# Tuning an antibody against a Ner DNA-binding protein

The target is a Ner winged helix-turn-helix DNA-binding domain-containing protein from Desulfuromonas.

Target sequence: MAEQEVTPQTPLEIKIALMRKNCLQADIARTCEVSRSHVNRVIQGNVVSDRVQRQIASEIGYPVEEVFPDRYPASGPGPRVQPVEHRAAS

Starting antibody Fv, each chain numbered sequentially: VH: EVQLVESGGSVVQPGRALRLSCAASGITLSEDNSYWVRQAPGKGLEWLGVIRYKTGKTYYADSVKGRFTISRDNSKNTLYLQMNSLRIEDTAVYYCAKDSLLSPLSDDISMVWGQGTTVTVSS VL: QSVLTQPRSVSGSPGQSVTISCTGTSSKPVDIGGVSWYQQHPGKAPKFMIYDASERASGVPDRFSGSKSGNTASLIISGLQAEDEADYYCSSFPDQNHRVFGGGTQLTVL

Here is the predicted structure of the unmutated complex.
Amino acid sequence: MAEQEVTPQTPLEIKIALMRKNCLQADIARTCEVSRSHVNRVIQGNVVSDRVQRQIASEIGYPVEEVFPDRYPASGPGPRVQPVEHRAAS
Amino acid sequence: EVQLVESGGSVVQPGRALRLSCAASGITLSEDNSYWVRQAPGKGLEWLGVIRYKTGKTYYADSVKGRFTISRDNSKNTLYLQMNSLRIEDTAVYYCAKDSLLSPLSDDISMVWGQGTTVTVSS
Amino acid sequence: QSVLTQPRSVSGSPGQSVTISCTGTSSKPVDIGGVSWYQQHPGKAPKFMIYDASERASGVPDRFSGSKSGNTASLIISGLQAEDEADYYCSSFPDQNHRVFGGGTQLTVL
Repeated sequence: MAEQEVTPQTPLEIKIALMRKNCLQADIARTCEVSRSHVNRVIQGNVVSDRVQRQIASEIGYPVEEVFPDRYPASGPGPRVQPVEHRAAS
Repeated sequence: EVQLVESGGSVVQPGRALRLSCAASGITLSEDNSYWVRQAPGKGLEWLGVIRYKTGKTYYADSVKGRFTISRDNSKNTLYLQMNSLRIEDTAVYYCAKDSLLSPLSDDISMVWGQGTTVTVSS
Repeated sequence: QSVLTQPRSVSGSPGQSVTISCTGTSSKPVDIGGVSWYQQHPGKAPKFMIYDASERASGVPDRFSGSKSGNTASLIISGLQAEDEADYYCSSFPDQNHRVFGGGTQLTVL
């Protein structure tokens, strides 16, 4: 059996990955010293914040460029090609 | 009423140590991050460091790293700043501060500051 | 040296608007979206005014507003009043764990 996990990229996948790590959006907010609403906007793809995105990726245990590929494009393909929600009004 | 009260500021000679205290009431320090910030006479605010709410992990500004230590005594609801190897440039008003969520439903955040305690380092 | 640059001073007359800028450096990016603003009157502790670049803290009059564009956050004070005469600081993170303050801006109401 392959040990590779699917990298969380959609808002729902990120939220589930945080829950599996027993990490609340409020924990991200407190660590980053921003509001919970700000963290949710970043997860939804409505706000771009390098610091919050890096904190999220660190908590769920994936490289930030894999979780948020549109924000952090690599020179080659990422480990997952599932579309990432583009910025939109929340 | 939420209140932070700093104490322990005094006049000391260079090279000495001093411990500041920040007593909290109306809030629980371990539920959110706590900070130390200083302001030298006629100068701006300088962030010194933080103690994280859950883990108690600490981070420090380069200017004080290795000389200052932040700690928290949850049973006394008190934040501490241990200052070793004090220098003339450490002369300042020292503030403790704490962030807090005002309400789980509103996602508002707040920050409470103490009134400061003065440390003077002079020979 | 601070990685957040503010003008040393700004001034305005009662009823006017002023803008105080807070700019990160290109060499050490700062989280502009997480900028907070503080007001400090002489001899007093700082007062928390703005968070998330644009959200007012509880009890802050709506004549205070915040915005961001590119690598700059701005505090806008409309309808200036004499009591607005104070020092103003922005603050955010140049990395994951170490907050910094801007150098501060002295606002004079003439």

Every structure and every effect on binding here is a computer prediction, not a measurement.

## 1. VH Tyr35Val + VH Leu101Thr + VL Gln96Asn

VH Tyr35 hydrogen-bonds to target Glu33, VH Leu101 rests on target Arg30, and VL Gln96 hydrogen-bonds to target Arg51 and Gln55. Does shortening all three make a better or a worse binder?

A far worse one, by prediction, with no reliable pose. Shorter side chains may fall short of their partners, but no single mutation can be blamed.

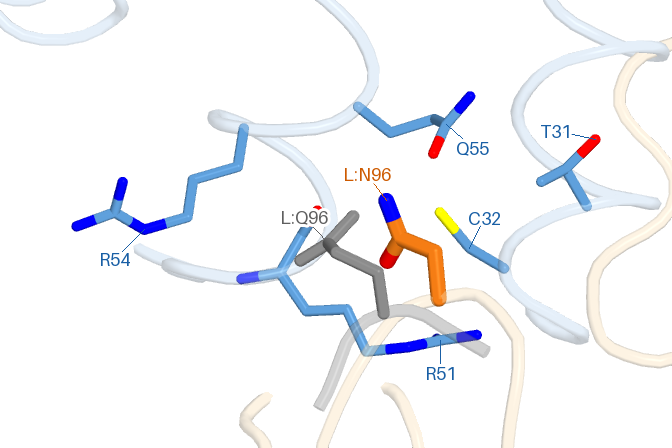
VL Gln96Asn, laid onto the parent's pose near target Arg51 and Gln55, with the old side chain gray, the new orange and the target blue. Only one of the repeated predictions is pictured each time, with dashes for its possible hydrogen bonds; the discussion ignores those that don't recur across predictions.

## 2. VL Asp52Asn

VL Asp52 hydrogen-bonds to target Ser35 and lies against target His38. What is the verdict on its neutral counterpart?

Very unfavorable: predicted binding is much weaker, and the complex cannot be placed with confidence. Asparagine keeps the shape, so the site probably needs the carboxylate's charge or its hydrogen-bond acceptors.

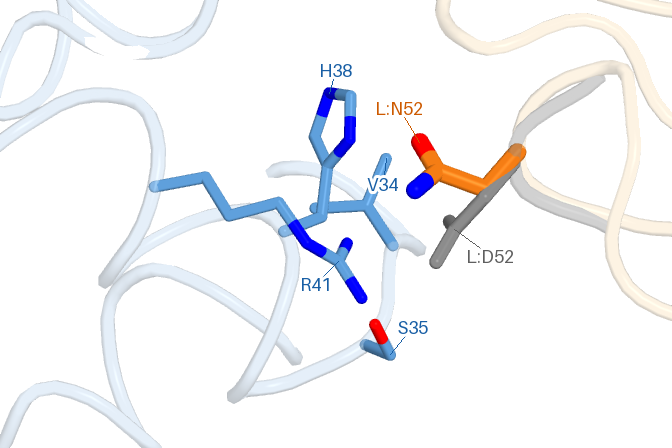
VL Asp52Asn, laid onto the parent's pose near target Ser35, His38 and Arg41.

## 3. VH Ile109Leu

VH Ile109 sits against target Val34 and Ser35. Is moving its branch point bad news for binding?

No, the prediction is good news, and this mutant becomes the parent sequence. Leucine keeps only the Val34 contact, and VL Gln96 loses its bond to target Gln55. The contacts do not explain the gain.

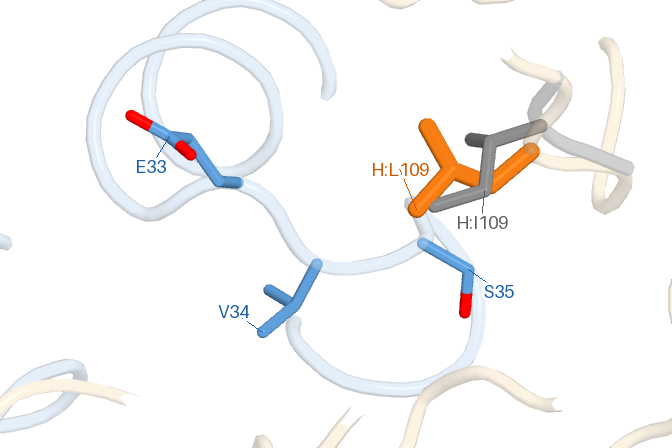
VH Ile109Leu beside target Glu33, Val34 and Ser35.

## 4. VH Asp99Tyr

VH Asp99 lies close to target Glu33, another acid. Should tyrosine enhance or reduce affinity?

It is expected to enhance it, and the mutation is carried forward. The ring settles against Glu33, which gains a hydrogen bond from VH Asn33. Relief of charge repulsion probably outweighs the salt bridges lost between VH Arg52 and Glu33 and between VH Asp107 and target Arg36.

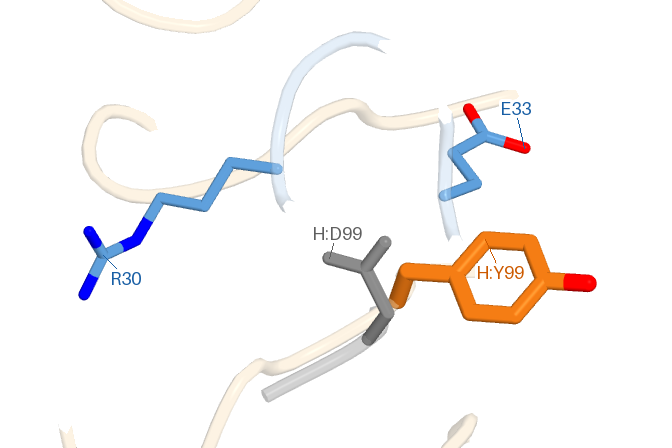
VH Asp99Tyr with target Arg30 and Glu33.

## 5. VL Gly33Asp

VL Gly33 only grazes target His38. Is binding better with aspartate?

Not better; predicted binding is about the same, so the parent sequence stays. Aspartate meets target Val47, a nonpolar neighbor that presumably offers its charge little.

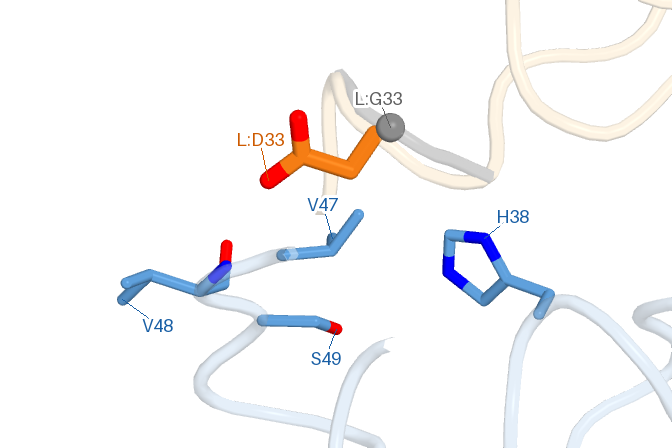
VL Gly33Asp near target His38, Val47 and Ser49.

## 6. VH Asn33His + VH Tyr35Lys + VH Asp107Leu

VH Asn33 hydrogen-bonds to target Arg30, Thr31 and Glu33, VH Tyr35 now just brushes Glu33, and VH Asp107 hydrogen-bonds to target Ser37. Would you expect this trio to help engagement?

No, it should hinder it badly. Lysine forms a salt bridge with Glu33, but histidine keeps only the bond to Arg30, and leucine lies against target Arg36 and Ser37 without hydrogen bonding. The lost polar contacts may outweigh the new bridge.

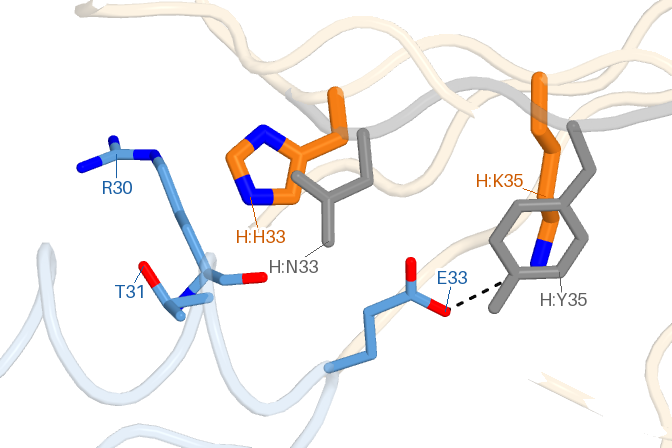
VH Asn33His + VH Tyr35Lys with target Arg30, Thr31 and Glu33.

## 7. VH Leu101Val + VH Leu105Tyr + VL Tyr51Phe

VH Leu101 contacts target Ala26 and Arg30, VH Leu105 skims target Arg36, and VL Tyr51 leans on target Ser35. Is this mutant a better or a worse binder?

Neither; it is predicted to stay comparable and is set aside. Valine contacts target Ala29 and Arg30, phenylalanine still meets Ser35, and the new tyrosine finds no lasting partner. Similar packing apparently suffices.

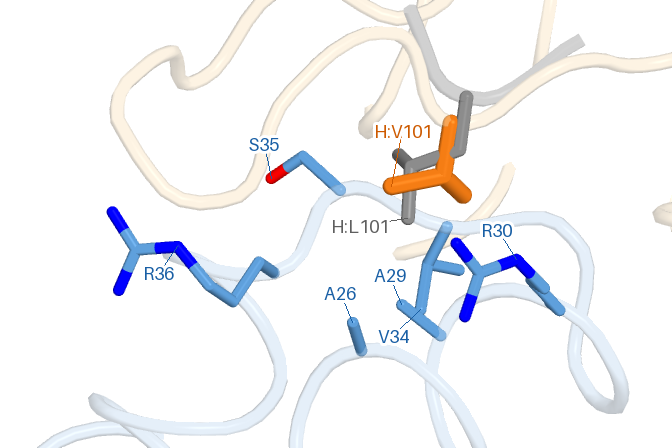
VH Leu101Val near target Ala26, Ala29 and Arg30.

## 8. VH Leu105Asp

VH Leu105 lies at the fringe of target Arg36. What is the verdict on an acid here?

Indifferent: no real change is predicted. Aspartate makes no stable contact, and VH Pro104 loses its backbone bond to Arg36. A nearby opposite charge does not guarantee a salt bridge.

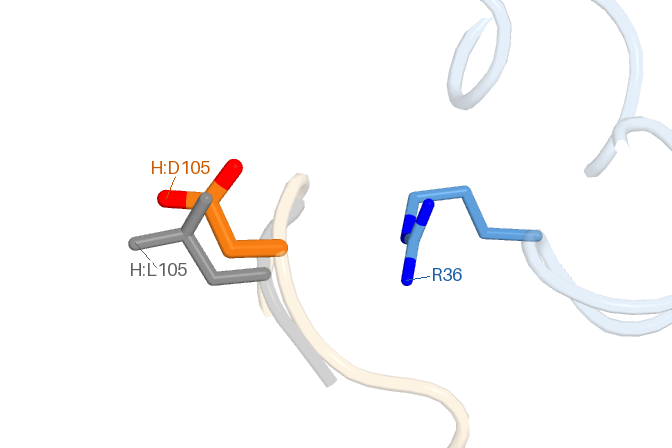
VH Leu105Asp with target Arg36.

## 9. VL Asp52Tyr

VL Asp52 still holds target Ser35 and touches target His38. Is an aromatic ring here bad news?

Yes, very bad news for predicted binding. Tyrosine keeps no steady hold on the target, and neighboring VL Tyr51 loses Ser35 too. Together with the asparagine mutant, this suggests that the carboxylate itself matters.

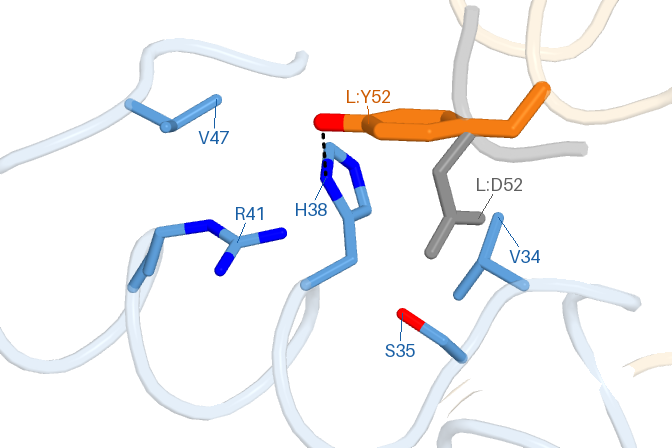
VL Asp52Tyr near target Ser35, His38 and Arg41.

## 10. VH Asp107Ser + VL Gly34Leu + VL Phe93Glu

VH Asp107 hydrogen-bonds to target Ser37, VL Gly34 scarcely reaches target Val34, and VL Phe93 lies against target Glu33 and Arg51. Should these mutations enhance or reduce affinity?

They are expected to reduce it sharply, and no credible pose emerges. Weakened hydrogen bonding, crowding by leucine or a new acid beside Glu33 could each contribute.

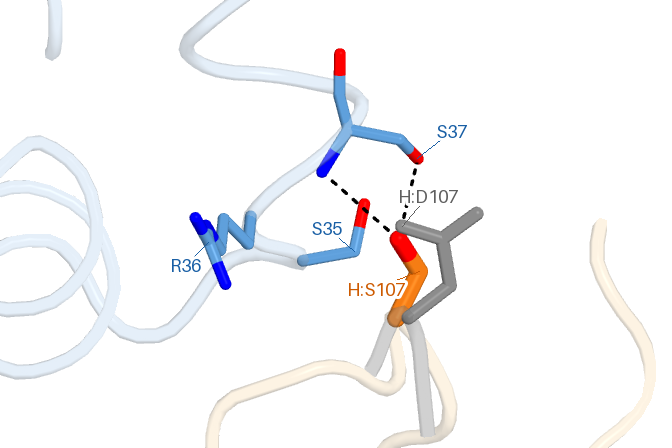
VH Asp107Ser near target Ser35, Arg36 and Ser37.

## 11. VH Leu105Tyr

VH Leu105 makes only glancing contact with target Arg36. Is binding better with tyrosine as the sole change?

No, predicted binding is essentially unchanged. Tyrosine, like aspartate, forms no persistent contact, so this position probably contributes little.

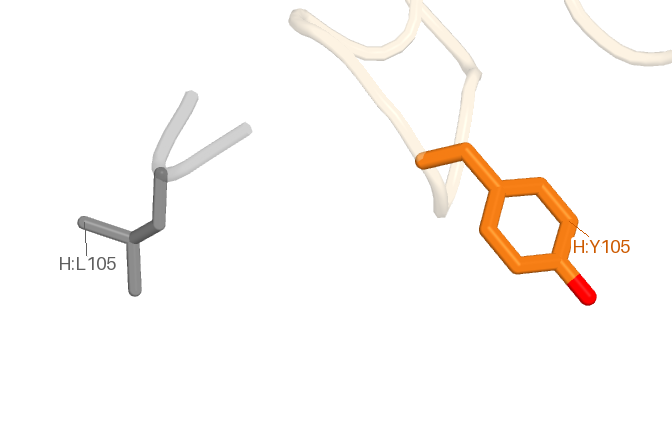
VH Leu105Tyr, with the old binder laid onto the new pose and no target residue close enough to draw.

## 12. VH Asp32Trp + VH Tyr35Leu + VL Gly33Ser

VH Asp32 forms a salt bridge with target Arg30, while VH Tyr35 and VL Gly33 just brush target Glu33 and His38, respectively. Would you expect this combination to help engagement?

Yes, it should help, and it becomes the parent sequence. Tryptophan lies against Arg30, leucine stays marginal, and serine hydrogen-bonds to His38. VH Tyr99 gains a bond to Glu33, and VH Asp107 recovers its bridge to target Arg36. These gains plausibly outweigh the losses around Arg30, though no single mutation can take the credit.

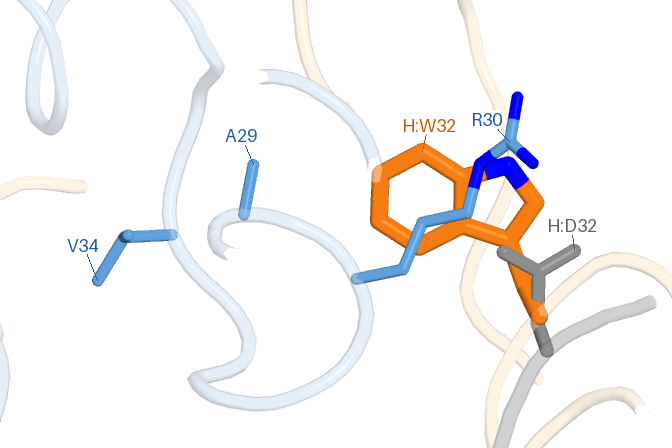
VH Asp32Trp with target Ala29, Arg30 and Val34.

## 13. VH Glu31Asp

VH Glu31 now hardly contacts target Arg30. Does a shorter acid make a better or a worse binder?

Neither, by prediction, so the parent sequence stays. Aspartate bonds to Arg30 through its own backbone, which suggests that the side chain matters little.

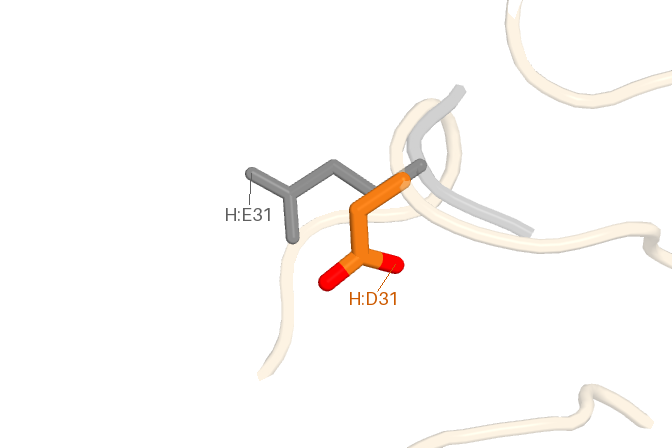
VH Glu31Asp, with no target residue close enough to draw.

## 14. VH Glu31Asp + VH Trp32Asp + VH Leu102Lys

VH Glu31 grazes target Arg30, VH Trp32 rests on it, and VH Leu102 has no regular partner. What is the verdict on this mutant?

Indifferent, with no real shift in predicted binding. VH Asp32 restores the salt bridge to Arg30, VH Asp31 makes its backbone bond, and lysine finds no partner. Arg30 seems to accept either a ring or an acid.

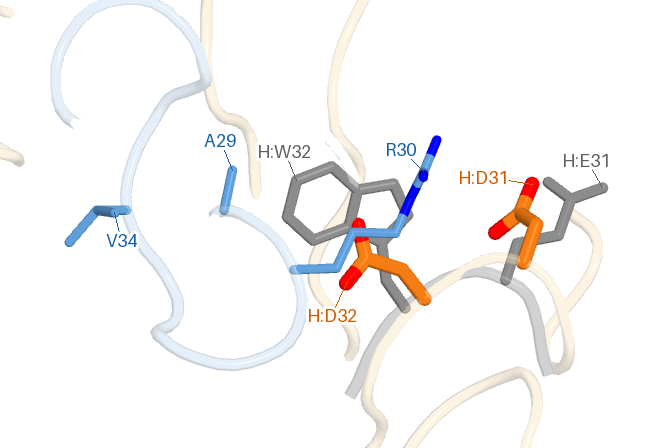
VH Trp32Asp + VH Glu31Asp near target Ala29, Arg30 and Val34.

## 15. VH Glu31Asp + VH Trp32Asp + VL Gln96Lys

VH Glu31 and Trp32 meet target Arg30 as before, and VL Gln96 lies against target Arg51, hydrogen-bonding to its backbone. Is this set bad news?

No, it is predicted to be neither good nor bad, and is not kept. Both aspartates contact Arg30, without a salt bridge, while lysine leaves Arg51 and skims target Gln55 and Ser58. The glutamine's bond appears dispensable in this combination.

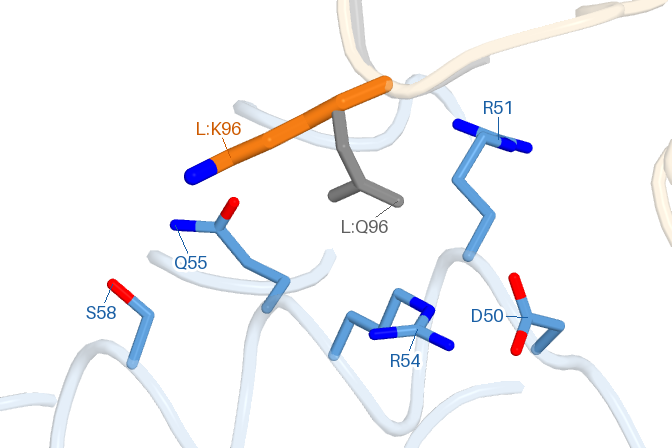
VL Gln96Lys near target Arg51, Gln55 and Ser58.

## 16. VH Leu35Val + VH Tyr53Phe + VL Phe93Arg

VH Leu35 scarcely reaches target Glu33, VH Tyr53 hydrogen-bonds to target Asp27, and VL Phe93 contacts target Glu33 and Arg51. Should these mutations enhance or reduce affinity?

A large reduction is expected. Valine stays marginal, and phenylalanine keeps its packing but cannot hydrogen-bond to Asp27. Arginine bridges to Glu33 yet sits close to the positive Arg51. The missing hydroxyl, the repulsion or both may be responsible.

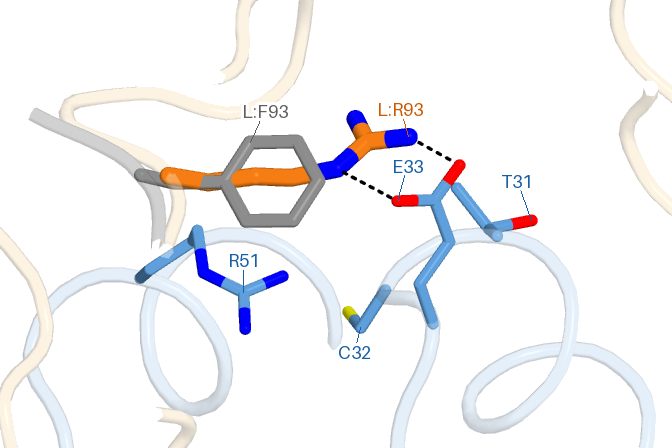
VL Phe93Arg with target Glu33 and Arg51.

## What this target wants from a binder

The best design is mutant 12, predicted to bind far better than the start, with a confidently modelled interface. It carries VH Asp32Trp + VH Tyr35Leu + VH Asp99Tyr + VH Ile109Leu + VL Gly33Ser.

Final sequence: VH: EVQLVESGGSVVQPGRALRLSCAASGITLSEWNSLWVRQAPGKGLEWLGVIRYKTGKTYYADSVKGRFTISRDNSKNTLYLQMNSLRIEDTAVYYCAKYSLLSPLSDDLSMVWGQGTTVTVSS VL: QSVLTQPRSVSGSPGQSVTISCTGTSSKPVDISGVSWYQQHPGKAPKFMIYDASERASGVPDRFSGSKSGNTASLIISGLQAEDEADYYCSSFPDQNHRVFGGGTQLTVL

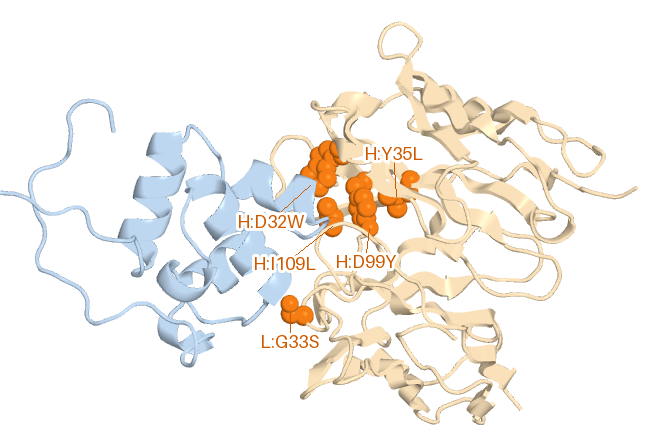
The final complex, with the target pale blue, the binder pale orange and side chains that differ from the start as orange spheres.

Single mutations give the firmest lessons. The predictions favor aspartate at VL 52, which bonds to target Ser35 and finally also bridges to target Arg41. They favor tyrosine over an acid at VH 99, beside target Glu33, and leucine over isoleucine at VH 109, against target Val34.

Combined mutations argue more tentatively for keeping the hydrogen bonds of VH Asn33 to target Arg30 and Glu33, and of VH Tyr53 to target Asp27. The same holds for the acid at VH 107 by target Arg36, the ring at VL 93 and the small polar VL Ser33 by target His38. VL Asp31 and Arg99 form salt bridges with target Arg51 and Glu33, respectively, but are untested.

VH 31 and 105 look tolerant, and VH 32 seems to accept a ring or an acid. The predictions argue against removing the VL 52 carboxylate or trading polar anchors for packing alone. They also caution against either charge at VL 93, where the target presents an acid and a base together.